Client: The target is a DUF695 domain-containing protein from Sphingomonadales, possibly a single domain of it. Where does the binder, a nanobody, sit on it?

Target sequence: MGLHGPSLSRYRSGMPSSADRALYSNLVIIRWQYADANAGALPDDDTLERMTEFEDAVLEAADHEKYWGSGVAVLTENGVREWRFYTPDTSEFMDNFNRVLADKDAYPIDFQVFDDPEWIALAELQSAQSDGDGDDEDI

Starting nanobody: QLQLVESGGGLVQAGGSMRLSCAASGSIYNYMMGWHRQAPGKQRELVAAILGKWTGYDDSVKGRFTISRDNTKNTVYLQMNSLKVEDTAVYYCARFLNVNGGARYWGQGTQVTVSS

Computed backbone of the complex, before any changes:
Amino acid sequence: MGLHGPSLSRYRSGMPSSADRALYSNLVIIRWQYADANAGALPDDDTLERMTEFEDAVLEAADHEKYWGSGVAVLTENGVREWRFYTPDTSEFMDNFNRVLADKDAYPIDFQVFDDPEWIALAELQSAQSDGDGDDEDI
Amino acid sequence: QLQLVESGGGLVQAGGSMRLSCAASGSIYNYMMGWHRQAPGKQRELVAAILGKWTGYDDSVKGRFTISRDNTKNTVYLQMNSLKVEDTAVYYCARFLNVNGGARYWGQGTQVTVSS
């Protein structure tokens, strides 16, 4: 509840069927480091504008087209913003991701991919937020 | 600190083949990795990239170059076949920060010289 620090999380609140999760079995994590890991700051206005441009291009396309990716979380913490997607095929994801951004300037992002056919990573976010919904900035 | 070290470059005749290797000091298993090259007087350009099972290539090398990796050795490879004089460049291994060619971690480079 209330914001007491620079950490922000947005994530899908529901869970698709087990069949859909098994189909979209690849977790793609895209990270944009905007500050050193120990900084408590949120992105500055110029960085936020560029992140919004990136988000609008990629999340809108993924939501409308669906076949190559489903955006499930945007997490901001420790000087890094992450966008998490599930995809049935990493090659399809990368081809469409590159198409969507073909006319844009380069963004300072990094990619990781994991196998997660049960969507455990999303379930952990959903569980942690339910437990920590008091907006906790513990020592 | 991730360190990347390229090897395998040298002199080769046009039409020949060469394999470059990039050894990483730490795990690169789930990260996007790539090869760039810089010819004399030109800007550094992306040649090939790999993420999971996905691979991507510049049009000038498609069908001739193959990027691959061995996760057990933390190593990325660039197999270059049917080499042309215009492939002459310093080749750099990189871990990407972004899709359009920016990279956070670069190797020192290895020279490839293709003679006619």
């Amino acid at each position: 509840m209330g914001l007491h620090g620079p950490s922000l999380s947005r994530y899908r609140s529901g869970m698709p069927s087990s069949a859909d999760r098994a189909l979209y079995s690849n977790l793609v994590i895209i990270r944009w480091q905007y500050a050193d890991a120990n900084a408590g700051a949120l992105p500055d206005d110029d960085t936020l504008e560029r992140m919004t441009e990136f988000e609008d291009a990629v999340l809108e396309a993924a939501d409308h087209e669906k076949y190559w990716g489903s955006g499930v979380a945007v997490l901001t913490e420790n000087g890094v913003r992450e966008w998490r997607f599930y995809t049935p095929d990493t090659s399809e994801f990368m081809d469409n991701f590159n198409r969507v951004l073909a006319d844009k300037d380069a963004y300072p992002i990094d990619f990781q991919v994991f196998d997660d056919p049960e969507w455990i990573a999303l379930a952990e976010l959903q569980s942690a937020q339910s437990d920590g919904d008091g907006d906790d900035e513990d020592i | 600190q991730l360190q990347l070290v390229e090897s395998g470059g040298g002199l080769v005749q046009a039409g020949g083949s060469m394999r470059l290797s990039c050894a990483a000091s730490g795990s690169i298993y789930n990260y996007m990795m790539g090869w760039h090259r810089q010819a004399p007087g030109k800007q550094r350009e992306l040649v090939a990239a790999i993420l999971g099972k996905w691979t991507g290539y510049d049009d000038s090398v498609k069908g001739r170059f193959t990027i691959s990796r061995d996760n057990t050795k933390n190593t990325v490879y660039l197999q270059m076949n049917s080499l042309k004089v215009e492939d002459t460049a310093v080749y750099y291994c990189a871990r990407f920060l972004n899709v359009n060619g920016g990279a956070r971690y670069w190797g020192q480079g290895t020279q490839v010289t293709v003679s006619s």

Consultant: It lies across a helix, a strand and the loop between them. All structures and binding effects here are computed predictions, not experimental measurements. Residues are numbered sequentially along each chain, without an antibody numbering scheme.

Client: In the binder's CDR2, Trp54 rests against target Thr90, Ser91 and Met94 and hydrogen-bonds to Asp95. What would you anticipate with tyrosine in place of Trp54?

Consultant: A predicted decline. The candidate has no reliable modelled position, but tyrosine's smaller ring probably cannot both cover the helix and reach its aspartate as the indole does.

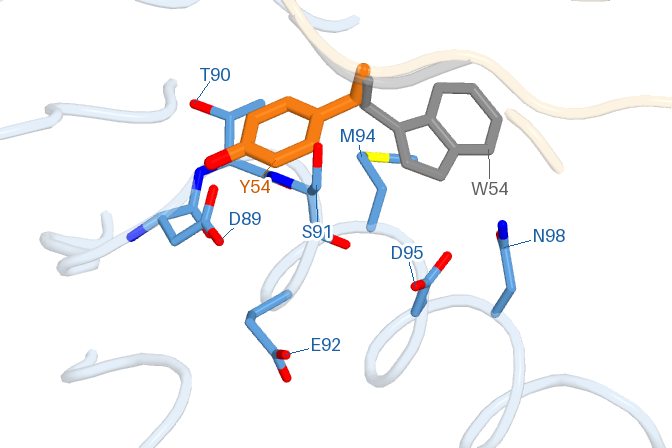
Tyrosine in place of Trp54, overlaid on the earlier pose near target Thr90, Met94 and Asp95, with the old side chain gray, the new one orange and target residues blue. The close-ups each come from a single predicted structure, whose polar contacts are dashed; only those that persist from model to model count as bonds in the text.

Client: Tyr31 in CDR1 touches and hydrogen-bonds to target Gln112. Assess whether glutamine in place of Tyr31 damages binding.

Consultant: It does; predicted binding suffers. The new contacts are uncertain, though a flexible amide may be a poor substitute for a broad, rigid ring.

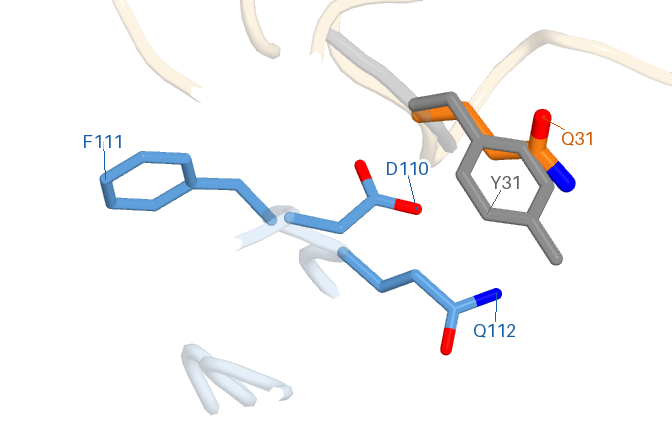
Glutamine in place of Tyr31, beside target Asp110, Phe111 and Gln112.

Client: Binder Asn30 pairs backbones with target Val113 and touches Phe114. Binder Asn98, in CDR3, bonds to the target backbone at Tyr107 and Ile109 and touches Pro108. Which way does affinity move with isoleucine in place of Asn30 and phenylalanine in place of Asn98?

Consultant: Downward, as modelled, with no dependable bound arrangement. Phenylalanine cannot supply asparagine's side-chain hydrogen bond, which may matter, but either change could be responsible.

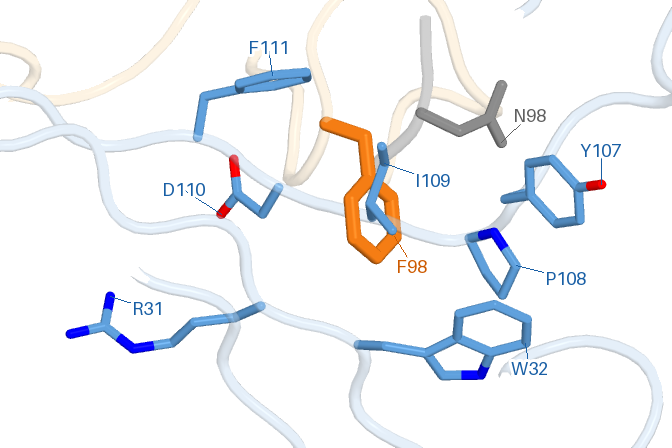
Phenylalanine in place of binder Asn98, overlaid on the earlier pose near target Tyr107, Ile109 and Phe111.

Client: Binder Leu51 nestles among target Thr90, Met94, Phe111 and Val113. Does threonine in place of Leu51 hold the target more firmly than the running best does?

Consultant: No, less firmly, by prediction. Its placement is unresolved, but a shorter, more polar side chain would likely underfill this largely hydrophobic patch.

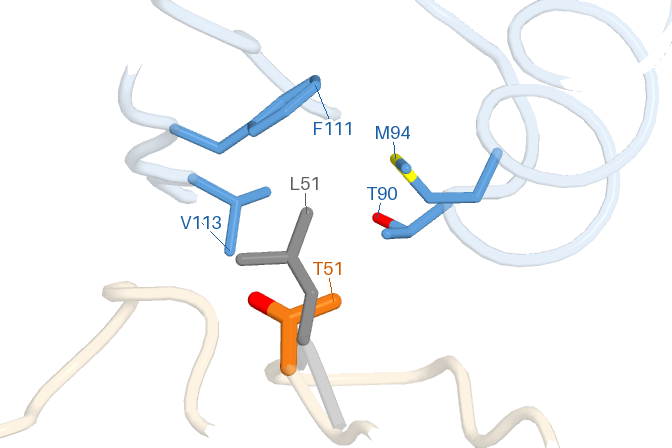
Threonine in place of Leu51, overlaid on the earlier pose among target Thr90, Met94, Phe111 and Val113.

Client: Binder Lys53 only grazes target Ser91. What is the predicted consequence of asparagine in place of Lys53?

Consultant: Improvement. Asn53 hydrogen-bonds to target Asp89 and the backbone of Ser91, and settles against that serine. The short amide seems to fit the start of the helix better than the long lysine. This candidate becomes the running best.

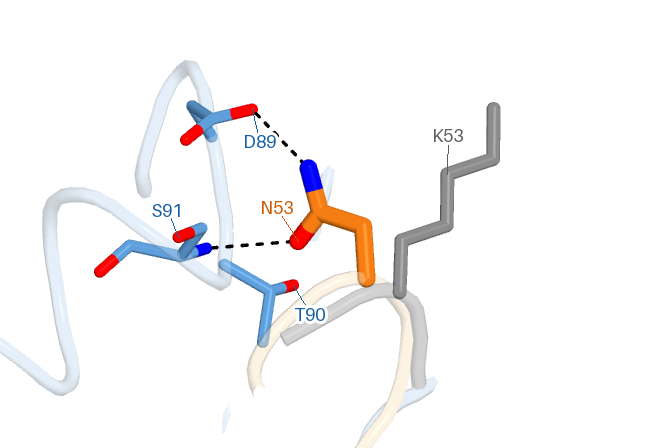
Asparagine in place of Lys53, beside target Asp89, Thr90 and Ser91.

Client: Binder Tyr29 brushes target Val113, and binder Asn100 now leans on target Pro108. What would you expect from serine in place of Tyr29 and arginine in place of Asn100?

Consultant: A predicted improvement, and both changes carry forward. Ser29 makes no lasting contact, while Arg100 bonds to the target backbone at Leu101 and Lys104 and lies against Ala106. Arginine's reach suits the carbonyls exposed where a helix ends, though its contribution cannot be separated from the serine's.

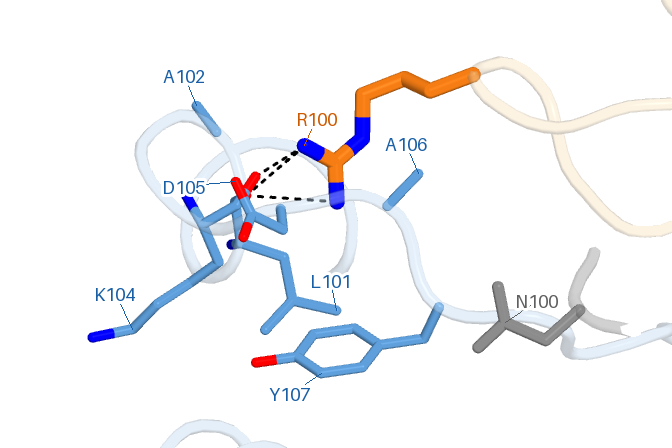
Arginine in place of Asn100 near target Leu101, Lys104 and Ala106, with the old binder overlaid on the new pose.

Client: Binder Asn53 bonds to target Asp89 and Ser91. Does serine in place of Asn53 harm binding?

Consultant: It does; computed binding suffers greatly, and no trustworthy pose emerges. Serine may be too short to bridge those partners. Since lysine also trails asparagine, geometry appears to count for more than polarity alone.

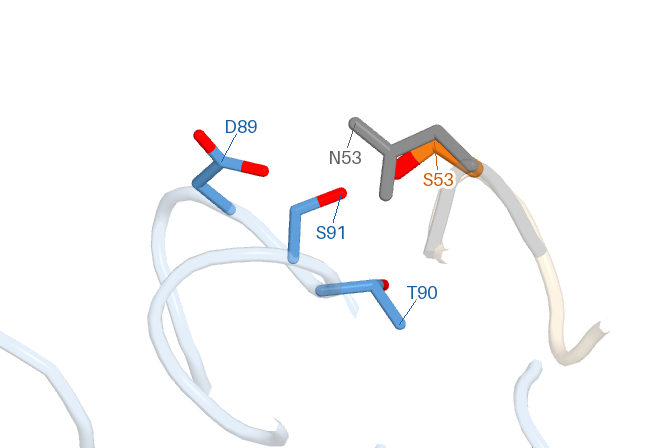
Serine in place of Asn53, beside target Asp89, Thr90 and Ser91.

Client: Binder Tyr31 touches target Gln112, and binder Arg100 engages target Leu101, Lys104 and Ala106. Where does affinity go with valine in place of Tyr31 and methionine in place of Arg100?

Consultant: Steeply downward in the prediction, with the contacts left unclear. Valine lacks the ring and methionine's side chain donates no hydrogen bonds, so either loss could contribute.

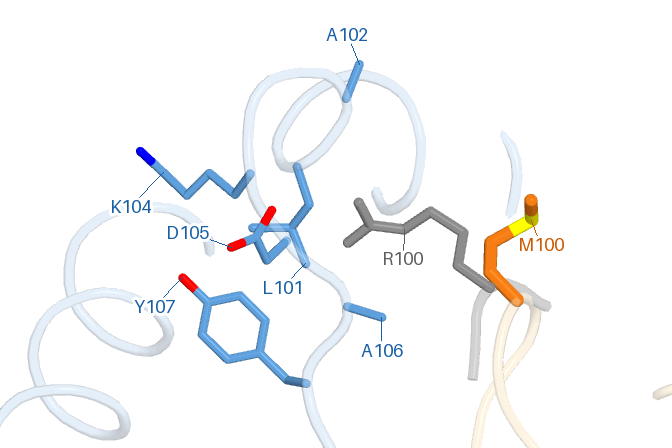
Methionine in place of Arg100, near target Leu101, Lys104 and Ala106.

Client: Binder Leu51 fills the patch around target Met94, while binder Asn98 bonds to target Tyr107 and Ile109 and touches Phe111. Is the target held more firmly with serine in place of Leu51 and tryptophan in place of Asn98?

Consultant: No, far less firmly, as modelled. The candidate cannot be placed with confidence. Serine may leave a gap and tryptophan may crowd the strand, but their effects are entangled.

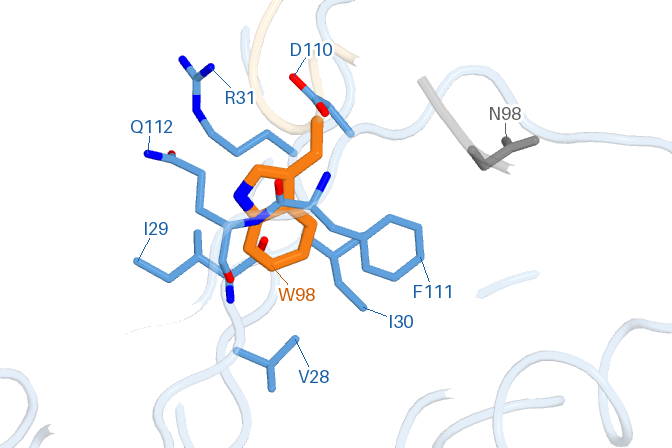
Tryptophan in place of binder Asn98, overlaid on the earlier pose near target Arg31, Asp110 and Phe111.

Client: Binder Met32 touches target Phe111, and binder Trp54 covers the helix and bonds to target Asp95. Give me a brief verdict on isoleucine in place of Met32 with phenylalanine in place of Trp54.

Consultant: A large predicted decline. There is no settled pose to inspect. Phenylalanine lacks the indole's hydrogen-bond donor, and branched isoleucine may fit less easily than methionine; neither is tested alone.

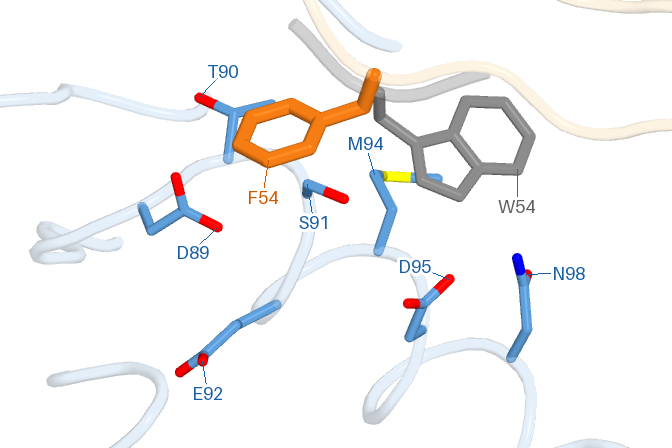
Phenylalanine in place of Trp54, overlaid on the earlier pose near target Ser91, Met94 and Asp95.

Client: Binder Leu51 contacts target Thr90, Met94, Phe111 and Val113, and binder Asn98 contacts target Tyr107, Ile109 and Phe111. What do you anticipate from valine in place of Leu51 and serine in place of Asn98?

Consultant: A steep decline in computed binding. Val51 keeps only target Met94 and Val113, while Ser98 touches Ile109 without the former hydrogen bonds. Both lose target Phe111, suggesting that together the shorter side chains leave the interface underfilled.

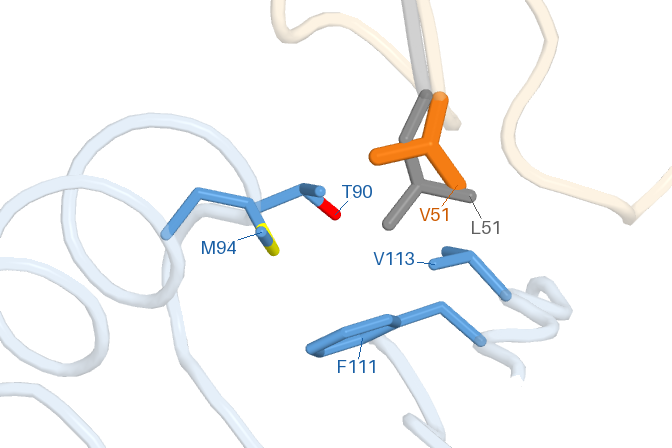
Valine in place of Leu51, among target Thr90, Met94, Phe111 and Val113.

Client: Binder Arg95 forms a salt bridge with target Asp110, which binder Phe96 scarcely reaches. Assess whether tyrosine in place of Arg95 with leucine in place of Phe96 damages binding.

Consultant: It doesn't; predicted binding improves greatly, making this the running best. Neither new residue touches the target consistently. Binder Leu97 now rests on target Asp110, and binder Asn98 gains a hydrogen bond to the backbone of target Ile109. Binder Arg104 loses its bond to target Gln33 and sits near the like-charged target Arg31. The pair may reshape CDR3 favorably, but the contacts don't explain so large a gain.

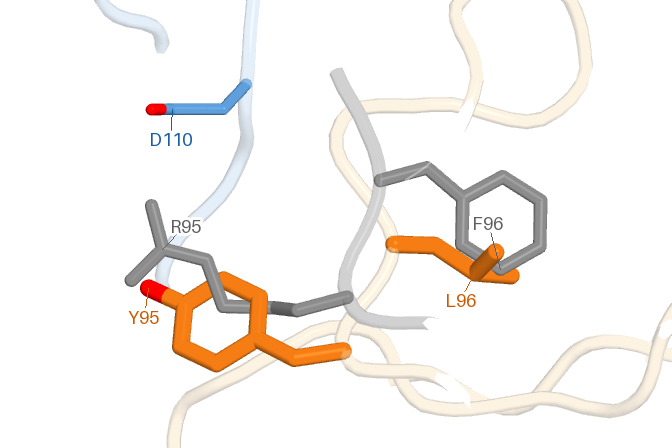
Tyrosine in place of Arg95 and leucine in place of Phe96, near target Asp110.

Client: Binder Tyr31 still lies against target Gln112. I'm curious whether leucine in place of Tyr31 gives a firmer hold than the running best.

Consultant: No, a much weaker one is predicted. Leu31 still touches Gln112, but binder Asn30 loses a hydrogen bond to target Val113, and binder Leu97 slips off target Asp110. The ring may help align the binder along the strand.

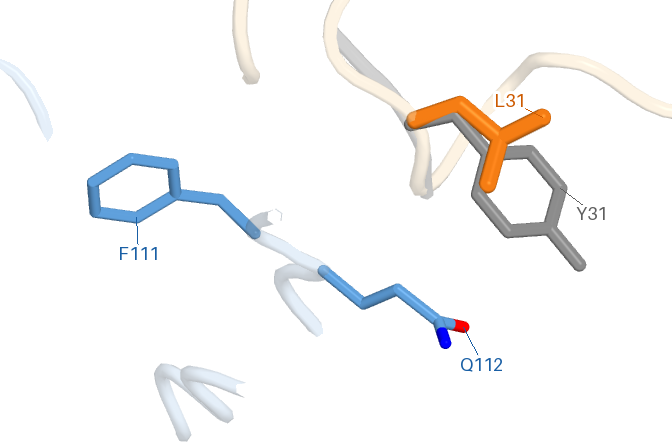
Leucine in place of Tyr31, beside target Phe111 and Gln112.

Client: Binder Met32 sits against target Phe111. Sum up the effect of phenylalanine in place of Met32.

Consultant: A sharp predicted decline. Phe32 reaches target Met94 as well as Phe111, yet binder Leu97 loses its packing against target Asp110. The rigid ring perhaps shifts the binder, so an added contact need not mean a better fit.

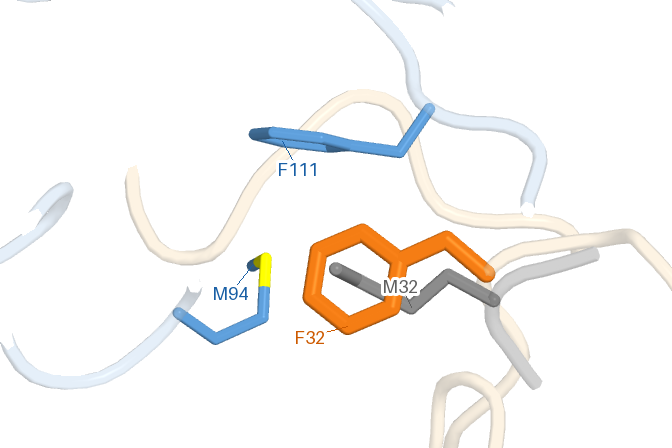
Phenylalanine in place of Met32, beside target Met94 and Phe111.

Client: Binder Leu97 rests on target Asp110, and binder Arg104 forms a salt bridge with that aspartate, close to target Arg31. Which way does affinity move with serine in place of Leu97 and aspartate in place of Arg104?

Consultant: Far downward, as computed. Ser97 merely skims Asp110, Asp104 finds no stable partner, and binder Asn98 loses its bond to target Ile109 and its contact with Phe111. Loosening the hold around Asp110 probably outweighs any relief of charge repulsion, though neither change is isolated.

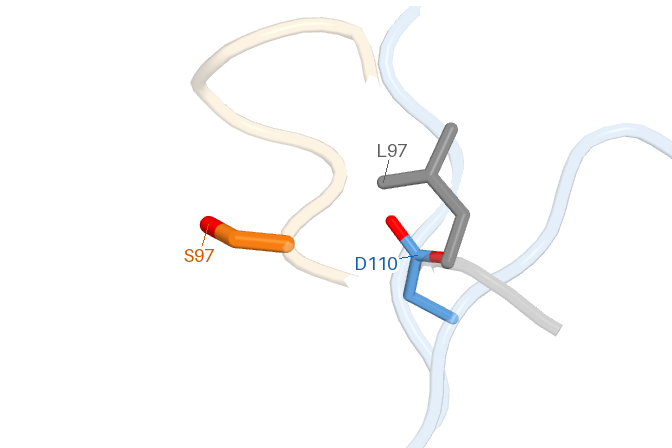
Serine in place of Leu97 near target Asp110, with the old binder overlaid on the new pose.

Client: Binder Asn30 bonds to the backbone of target Val113 through both its backbone and its side chain, and touches Phe114. What would you expect from phenylalanine in place of Asn30?

Consultant: A decline in predicted binding. Phe30 keeps the backbone pairing and the contact with Phe114, but the side-chain hydrogen bond disappears, which is the likely cost.

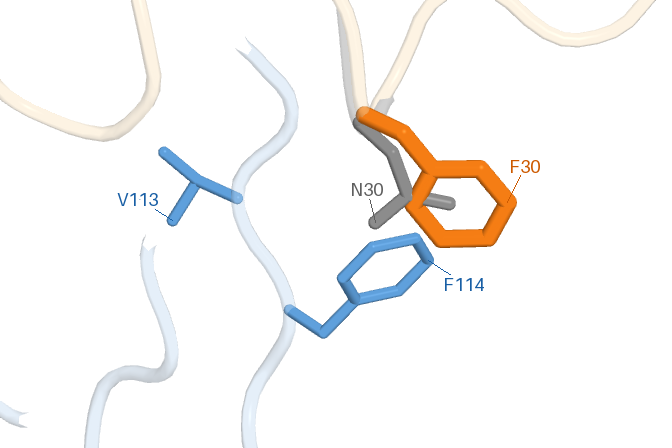
Phenylalanine in place of Asn30, beside target Val113 and Phe114.

Client: Which candidate is best overall?

Consultant: The one with serine in place of Tyr29, asparagine in place of Lys53, tyrosine in place of Arg95, leucine in place of Phe96 and arginine in place of Asn100. It is predicted to bind far better than the start, with a confidently modelled interface.

Its sequence: QLQLVESGGGLVQAGGSMRLSCAASGSISNYMMGWHRQAPGKQRELVAAILGNWTGYDDSVKGRFTISRDNTKNTVYLQMNSLKVEDTAVYYCAYLLNVRGGARYWGQGTQVTVSS

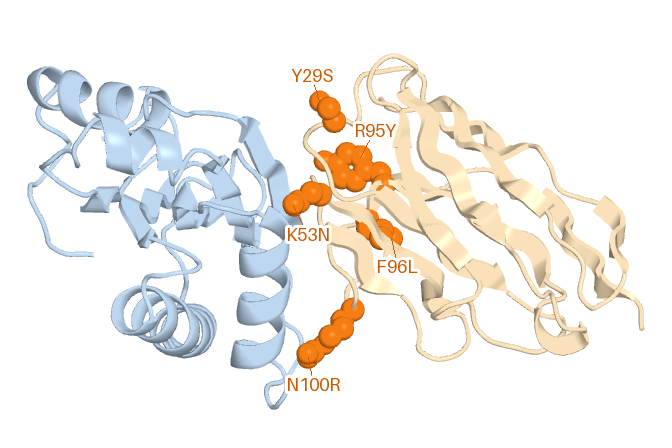
The whole final complex, with the target pale blue, the binder pale orange and side chains that differ from the start as orange spheres.

Client: What does this target want from a binder?

Consultant: At the hydrophobic center, around target Met94 and Phe111, the predictions favor the binder's Leu51 and flexible Met32. Along the helix, they favor binder Trp54, which combines a broad ring with a hydrogen-bond donor, and Asn53, whose amide bridges target Asp89 and Ser91. Along the strand, they favor binder Asn30 and Asn98 for bonding to the target backbone, with aromatic Tyr31 against target Gln112.

The CDR3 preferences, Asn98 included, rest on paired changes and are less certain. There the predictions favor binder Arg100 reaching the target loop's backbone, Leu97 and Arg104 meeting target Asp110, and Tyr95 with Leu96, even at the cost of Arg95's salt bridge. They argue against shrinking binder position 51, putting a bulky ring at 32, removing the ring at 31, using a smaller ring at 54, or trading the hydrogen-bonding asparagines for hydrophobic bulk or a short serine.